A glutamate on a helix of the target, a bacterial 2-oxo-4-hydroxy-4-carboxy-5-ureidoimidazoline decarboxylase, is the landmark of this site. It pairs with arginines of the starting design, a 78-residue minibinder whose two helices lie across a mostly helical patch rich in alanine, threonine and charged residues.

Target sequence: MTTQDTSRLTLTDVNAMTREEFVAALGGIFEHAAWVAEEAHARLPLADAEALHAAMTDVVRAAPAERVLAFLNGHPELAGSEARAGTMTDDSTGEQKSAGLDSLSAAEVEEMTTLNRAYREAHGFPFILAVRGRDKETVLEELRTRTARPTPAEREEALTQITHITHQRLTRLVK

Starting binder: SERRRRIRRLVDEYLLVAGEFLEANAERTEALREELRARGEDGEGGERIVAAAERENVRRHRAFESVFADAIQAPLNQ

Modelled complex:
């Protein structure tokens, strides 16, 4: 076990938490959406980390469409103004750095900025992609391709990518 | 020049994405027509549904198009 594994919560720890403790520990997994953790607490006790993640994801999928849209719109753009200003969460910063999005050329920044805006204007929410394990060239290609897709497909894809993002974040916190 | 290359990149990117955008939305509209036809709902009510989808595709394209137009016309320090 690594030092990080020693500091991670067990499901026994999680199942014993008050709602306030649970939100303090896990409320940041879903971007700017502490309400996901608040509502998921009512589903404790849960059997394992996968069940915990599924319960939290189910809260998002069950929410009214306008709440889901606001949740999507709370995500920072890849290589966007928040990334350049250093104002993203630690999770988002580390995720984008892992894909080299902190080291784009001026031309790449312009391309990302224009495509991010085109995506938002076409679909009504930001481009969302789980970037760990990808490089910046693959991220740009995904953004080009997905800007062109129909919006209902992109809304579902955004939720799928959030499932991957939040799973990666959860497994760093919970054994 | 650097400015000329920049404008060329933005135009090329627009044409690539716009072409795929129009094709994908035309395919979705045709799929919608086929679904309505298969369900026996392709009369005047079905045509209104298809027309609404086409208007939405046009609106999305114009919104995305103006992003590229703004980017191409934006002043940049050289």
């Amino acid at each position: 076990m690594t030092t990080q594994d020693t500091s991670r919560l067990t499901l026994t720890d999680v199942n014993a938490m008050t709602r306030e403790e649970f939100v303090a520990a896990l409320g940041g997994i879903f971007e700017h959406a502490a309400w996901v953790a608040e509502e998921a607490h009512a589903r404790l006790p849960l059997a394992d980390a996968e069940a915990l993640h599924a319960a939290m994801t189910d809260v998002v999928r069950a929410a009214p469409a306008e709440r889901v849209l606001a949740f999507l719109n709370g995500h920072p753009e890849l290589a966007g103004s928040e990334a350049r200003a250093g104002t993203m969460t630690d999770d988002s910063t580390g995720e984008q750095k892992s894909a080299g999005l902190d080291s784009l050329s001026a031309a790449e920044v312009e391309e990302m900025t224009t495509l991010n805006r085109a995506y938002r204007e076409a679909h009504g929410f930001p481009f969302i992609l789980a970037v760990r394990g990808r490089d910046k060239e693959t991220v740009l290609e995904e953004l080009r391709t997905r800007t062109a897709r129909p919006t209902p497909a992109e809304r579902e894809e955004a939720l799928t990518q959030i499932t991957h993002i939040t799973h990666q974040r959860l497994t760093r916190l919970v054994k | 020049s650097e400015r000329r290359r920049r404008i060329r990149r933005l135009v090329d990117e627009y044409l690539l994405v716009a072409g795929e955008f129009l094709e994908a939305n035309a395919e979705r509209t045709e799929a919608l027509r086929e679904e309505l036809r298969a369900r026996g709902e392709d009369g005047e009510g079905g045509e209104r549904i298809v027309a609404a989808a086409e208007r939405e595709n046009v609106r999305r394209h114009r919104a995305f198009e103006s992003v590229f137009a703004d980017a191409i016309q934006a002043p940049l320090n050289q």

All structures here are computed, and each effect on binding is a prediction model's judgment of the interface rather than a measurement. The glutamate is Glu110, and every residue numbered above 100 likewise belongs to the target, the rest to the binder.

## Step 1: Arg28 to Val, Arg60 to Trp

Arg28, on the binder's first helix, rests against the target's Pro150. Arg60, on the second, lies against Ala122 and Thr151 and hydrogen-bonds to the threonine. If Val and Trp replace them, binding is predicted to weaken greatly. The model no longer places the binder reliably. A rigid indole may fit poorly where arginine could bend, but either substitution could be responsible.

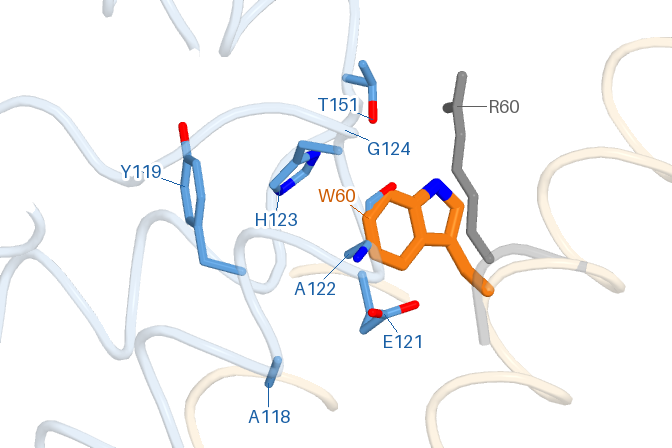
Arg60 to Trp, overlaid on the earlier pose near the target's Ala122 and Thr151, with the old side chain gray, the new one orange and target residues blue. Throughout, dashed lines are the polar contacts of just the one model drawn; the discussion ignores those that don't recur across predictions.

## Step 2: Phe68 to Lys

Phe68, on the second helix, covers the target's Thr114 and Leu115. When Lys is introduced here, predicted binding declines relative to the start, and the binder's position becomes uncertain. The likely cost is trading a nonpolar ring for a charge that prefers water to a leucine neighbor.

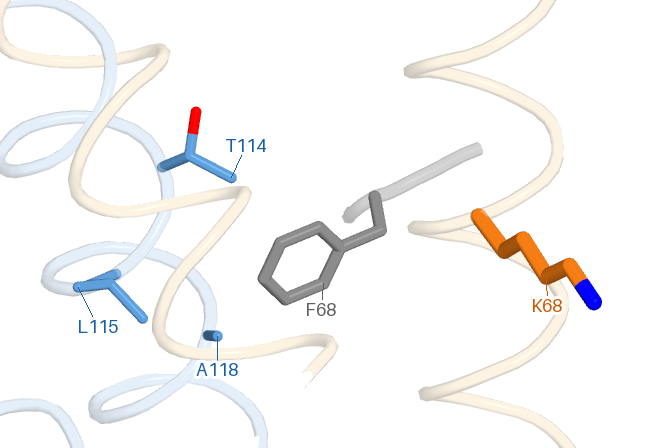
Phe68 to Lys, overlaid on the earlier pose beside the target's Thr114, Leu115 and Ala118.

## Step 3: Arg28 to Trp, Phe68 to His

These substitutions alter the contact of Arg28 with Pro150 and that of Phe68 with Thr114 and Leu115. The result is likely a much poorer binder than the start, with no dependable docking. Histidine keeps a ring but is more polar, which would fit the lysine result, although Trp28 may contribute too.

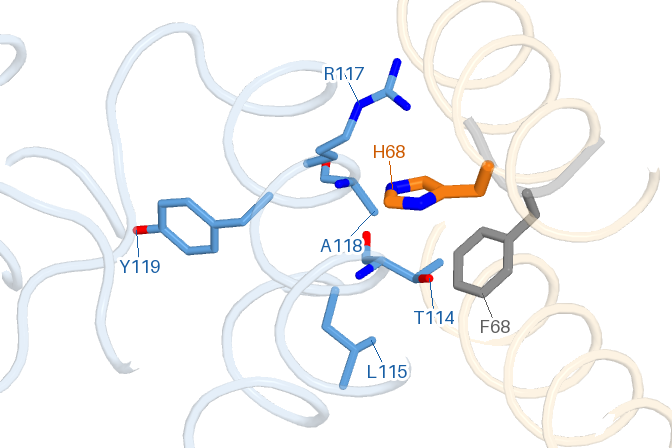
Phe68 to His, overlaid on the earlier pose near the target's Thr114, Leu115 and Ala118.

## Step 4: Ala71 to Gln

Ala71, on the second helix, only grazes the target's Thr114. If you make it Gln, predicted binding goes down sharply, and no clear complex emerges. I suspect the helices pass too closely here to admit a longer, polar side chain.

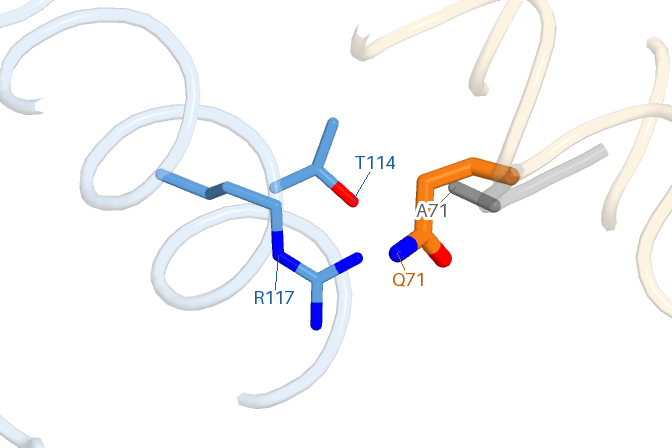
Ala71 to Gln beside the target's Thr114 and Arg117.

## Step 5: Phe21 to Tyr, Phe64 to Tyr

Phe21 on the first helix meets the target's Ala148, and Phe64 on the second meets Ala118. If both become Tyr, binding is expected to weaken greatly. The model finds no convincing arrangement. Each ring gains only a hydroxyl, but an alanine methyl cannot hydrogen-bond to it, so crowding or buried polarity at either position is plausible.

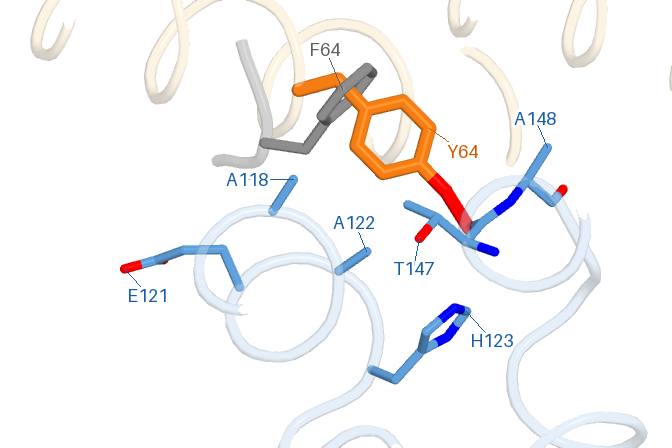
Phe64 to Tyr among the target's Ala118, Ala122, Thr147 and Ala148.

## Step 6: Glu13 to Arg, Arg28 to Phe

Glu13, on the first helix, touches Glu111, Leu115 and Arg144, forming a salt bridge with the arginine while sitting near the glutamate's like charge. Arg28 leans on Pro150. When Arg13 and Phe28 are introduced, predicted binding declines steeply, leaving no trustworthy contacts to inspect. Reversing the charge may simply exchange repulsion from Glu111 for repulsion from Arg144, though the effect of Phe28 cannot be separated out.

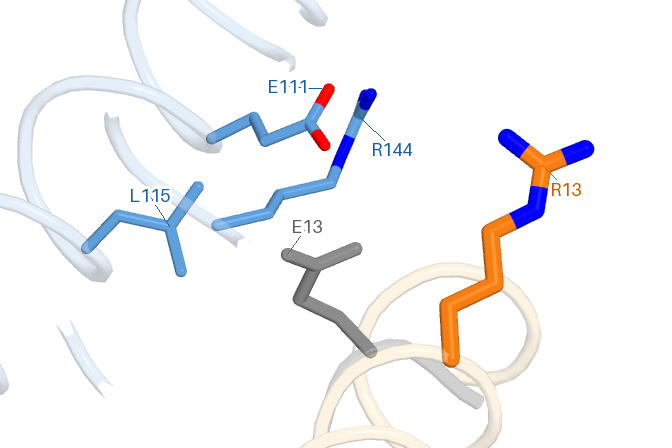
Glu13 to Arg, overlaid on the earlier pose with the target's Glu111, Leu115 and Arg144.

## Step 7: Glu13 to Leu

The same glutamate, lying against Leu115 and the oppositely charged Glu111 and Arg144, now changes alone. With Leu there, the design is likely a better binder than the start, and it becomes the best design so far. Leu13 keeps the same neighbors, losing both the salt bridge and the like-charge contact. Despite its charges, this spot probably behaves as a greasy surface, built from Leu115 and the aliphatic stems of Glu111 and Arg144.

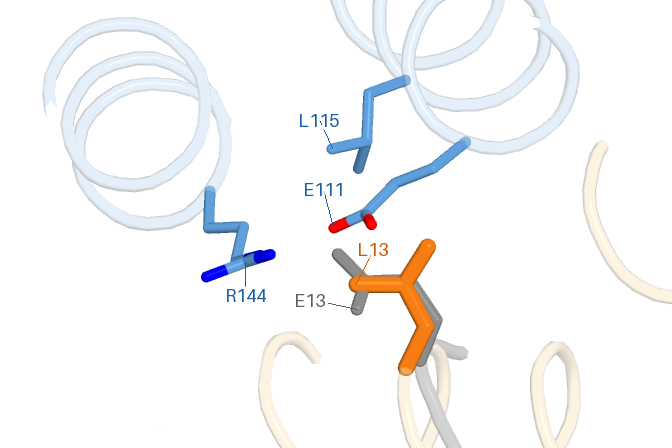
Glu13 to Leu with the target's Glu111, Leu115 and Arg144.

## Step 8: Val67 to Glu

With Leu13 carried forward, Val67 on the second helix nestles against Arg117, Ala118 and Glu121. If you make it Glu, predicted binding goes far down, and the binder has no settled position. Arg117 might offer a salt bridge, but placing a carboxylate over Ala118 and next to Glu121 probably costs more.

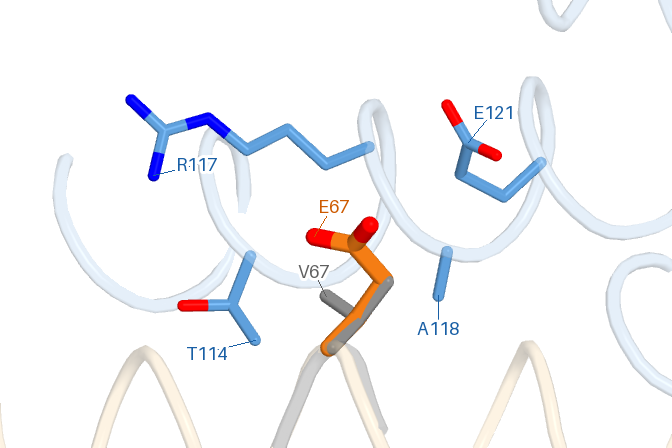
Val67 to Glu beside the target's Arg117, Ala118 and Glu121.

## Step 9: Arg6 to Val, Glu20 to Ile

Both positions are on the first helix, where Arg6 lies along Glu110 in a salt bridge and Glu20 just brushes Ala148. If Val and Ile are introduced, binding is predicted to be much weaker than for the best design so far. The docking becomes unreliable. The lost salt bridge is a natural suspect, but this pair alone cannot establish that.

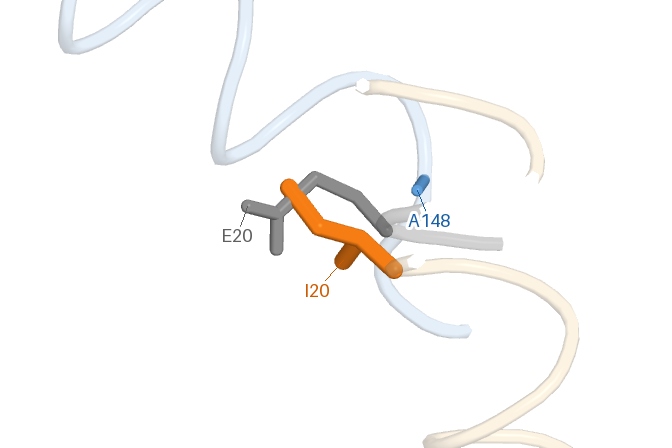
Glu20 to Ile near the target's Ala148.

## Step 10: Arg6 to Val

Here Arg6, the partner of Glu110, changes while Glu20 stays. When Val alone is introduced into the best design so far, predicted binding again declines steeply, with no well-defined complex. This substitution is therefore enough for a large loss, presumably because valine has neither the reach nor the charge to engage Glu110. The effect of Ile20 remains unknown.

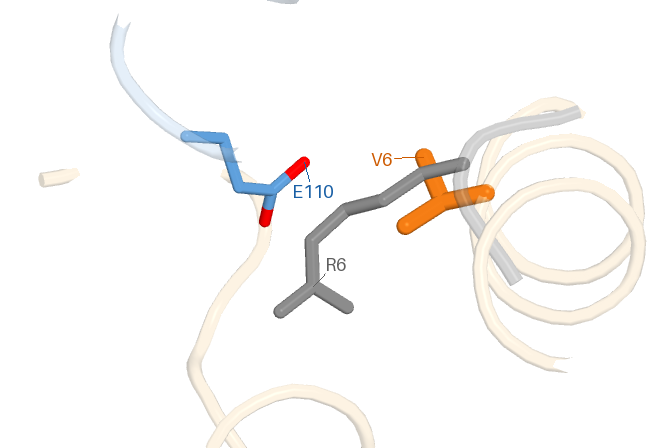
Arg6 to Val, overlaid on the earlier pose with the target's Glu110.

## Step 11: Asn25 to Asp

Asn25, on the first helix, makes only glancing contact with Ala148. Asp in its place gives what is likely a far poorer binder than the best design so far, and the model cannot seat it with confidence. The shape hardly changes, so the new charge or the lost amide donor may matter, but so light a contact does not explain the size of the effect.

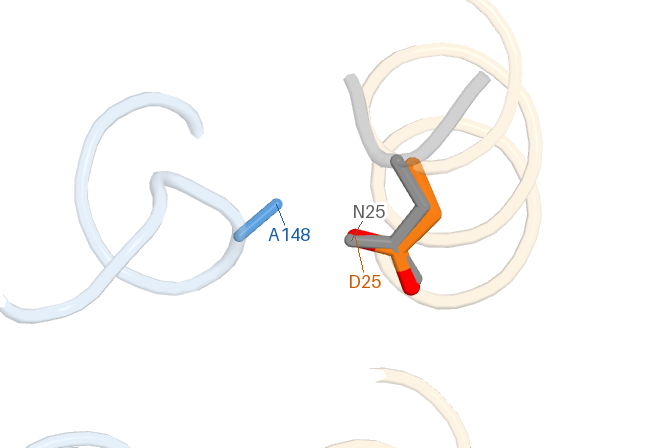
Asn25 to Asp near the target's Ala148.

## Step 12: Pro75 to Phe

Pro75, near the end of the second helix, has no consistent contact with the target. If you make it Phe, predicted binding goes down. The ring finds no lasting partner either, while Arg6 and Leu10 lose their packing against Glu110, and Arg60 its packing against Ala122. Such distant changes suggest a shift in how the binder sits, though its cause is unclear.

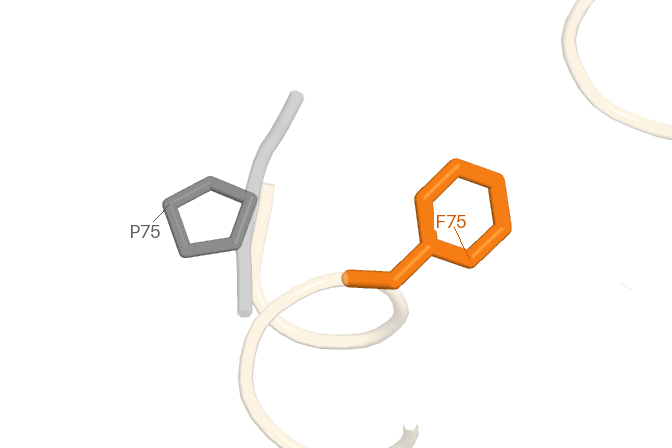
Pro75 to Phe, with no target residue close enough to be drawn.

## Step 13: Arg59 to Val, Arg60 to Trp

In the best design so far, Arg59 on the second helix hydrogen-bonds to the backbone of Ala122, and Arg60 lies against Ala122 and Pro150. If they become Val and Trp, binding is expected to weaken greatly. No credible placement remains. Valine's side chain cannot make that hydrogen bond, and Trp60 also features in the loss in step 1, but neither is tested alone.

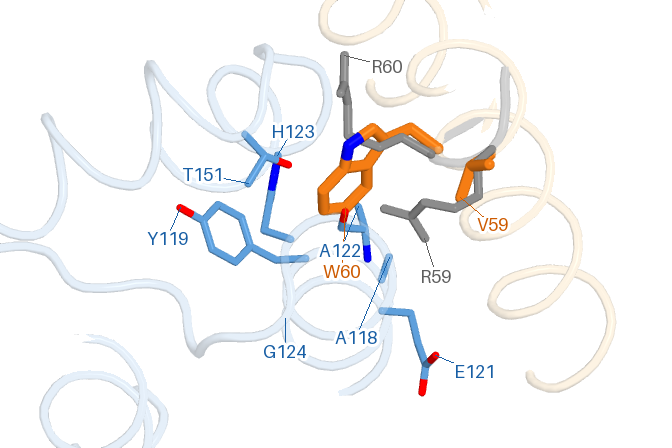
Arg59 to Val and Arg60 to Trp, overlaid on the earlier pose near the target's Glu121, Ala122 and Thr151.

## Step 14: Phe64 to Val

In the Leu13 design, Phe64 only skims Ala118 and Thr147. When Val is introduced, predicted binding improves greatly, and Val64 joins Leu13 in the best design so far. The valine sits against Ala118, Glu20 gains contact with Thr145, and Phe68 gives up Leu115. Since the smaller residue makes the firmer contact, the ring may have been propping the surfaces apart. That would also fit the loss with the pair containing Tyr64.

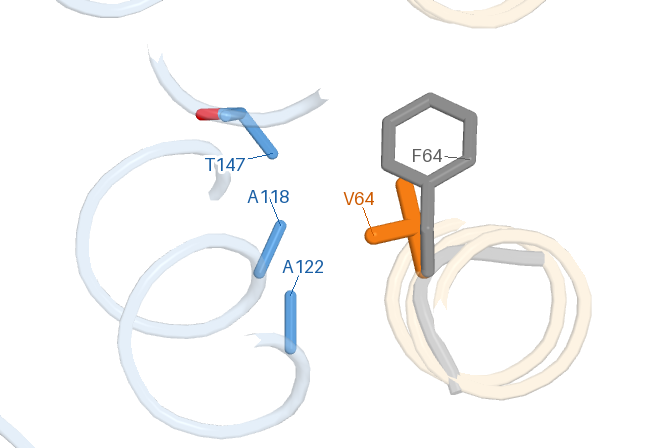
Phe64 to Val with the target's Ala118, Ala122 and Thr147.

## Step 15: Phe21 to Met, Pro75 to Val

Phe21 now lies over Thr147 and Ala148, while Pro75 still has no regular partner. With Met and Val in their places, this is likely a better binder than the best design so far, and both are carried forward. Met21 rests on Ala148, Val75 just reaches Glu110, and Arg59 gains a hydrogen bond to the backbone of Glu121. Packing is lost between Arg6 and Glu110, Arg9 and Ala107, and Glu20 and Thr145. Flexible methionine may follow the surface better, or valine may relieve proline's strain on the helix without phenylalanine's bulk. The credit cannot be divided.

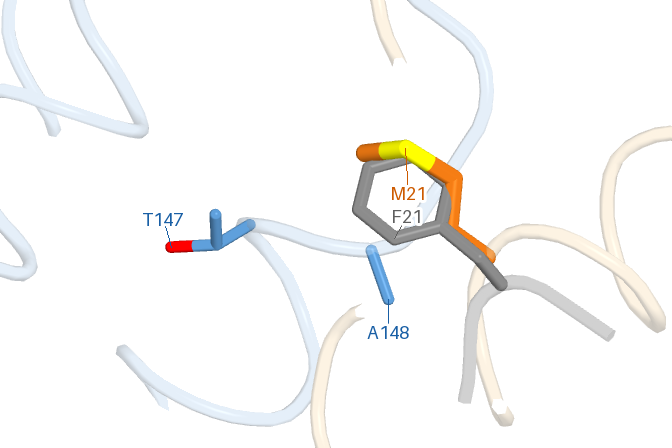
Phe21 to Met beside the target's Thr147 and Ala148.

## Step 16: Arg6 to Lys, Val67 to Leu

Arg6 retains its salt bridge to Glu110, and Val67 still sits among Arg117, Ala118 and Glu121. If you make them Lys and Leu, predicted binding goes down sharply, and the binder's placement is again in doubt. Both substitutions preserve chemical character, which points to geometry. Lysine may not match arginine's reach and paired hydrogen bonds, leucine may be too long for its niche, or both.

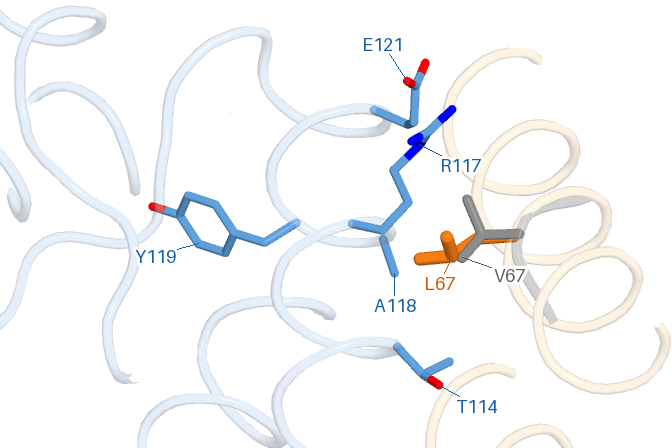
Val67 to Leu, overlaid on the earlier pose with the target's Arg117, Ala118 and Glu121.

## What this target wants

The best design overall comes from step 15 and is predicted to bind far better than the start, with a confidently modelled interface. It carries Glu13 to Leu, Phe21 to Met, Phe64 to Val and Pro75 to Val.

Final binder: SERRRRIRRLVDLYLLVAGEMLEANAERTEALREELRARGEDGEGGERIVAAAERENVRRHRAVESVFADAIQAVLNQ

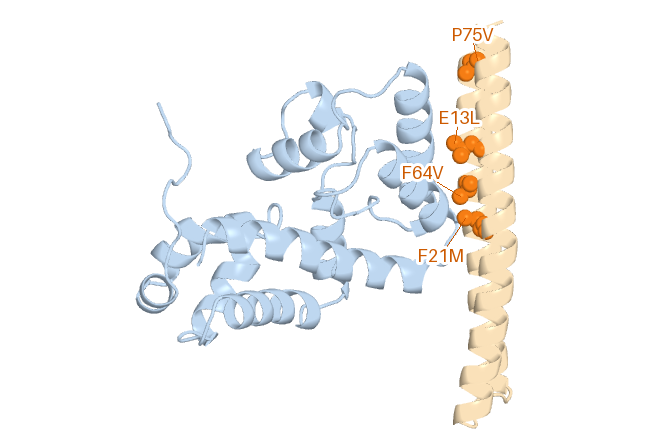
The whole final complex, with the target pale blue, the binder pale orange and the side chains that differ from the start as orange spheres.

The predictions favor a closely fitted nonpolar center. On the binder's first helix, that means Leu10 against Glu110 and Thr114, Leu13 against Glu111, Leu115 and Arg144, Val17 over Thr147 and Ala148, and Met21 on Ala148. On the second, they favor compact residues, Ala63, Val64 and Val67, over the stretch from Arg117 to Glu121, with Phe68 covering Thr114. The clearest individual gains come from leucine at 13 and, above all, valine at 64.

Around that center, the favored design keeps its arginines. Arg6 and Arg9 form salt bridges with Glu110, while at the far end Arg59 hydrogen-bonds to the backbone of Glu121 and Ala122, Arg60 lies against Ala122 and Pro150, and Arg28 meets Pro150. Of these, only Arg6 is tested alone.

The predictions argue against removing the charge of Arg6, putting Asp at 25, Glu at 67 or Lys at 68, enlarging Ala71 to Gln, and placing an aromatic ring at 64 or 75. They favor modest hydrophobic side chains where the helices meet and long, positively charged ones at the rim.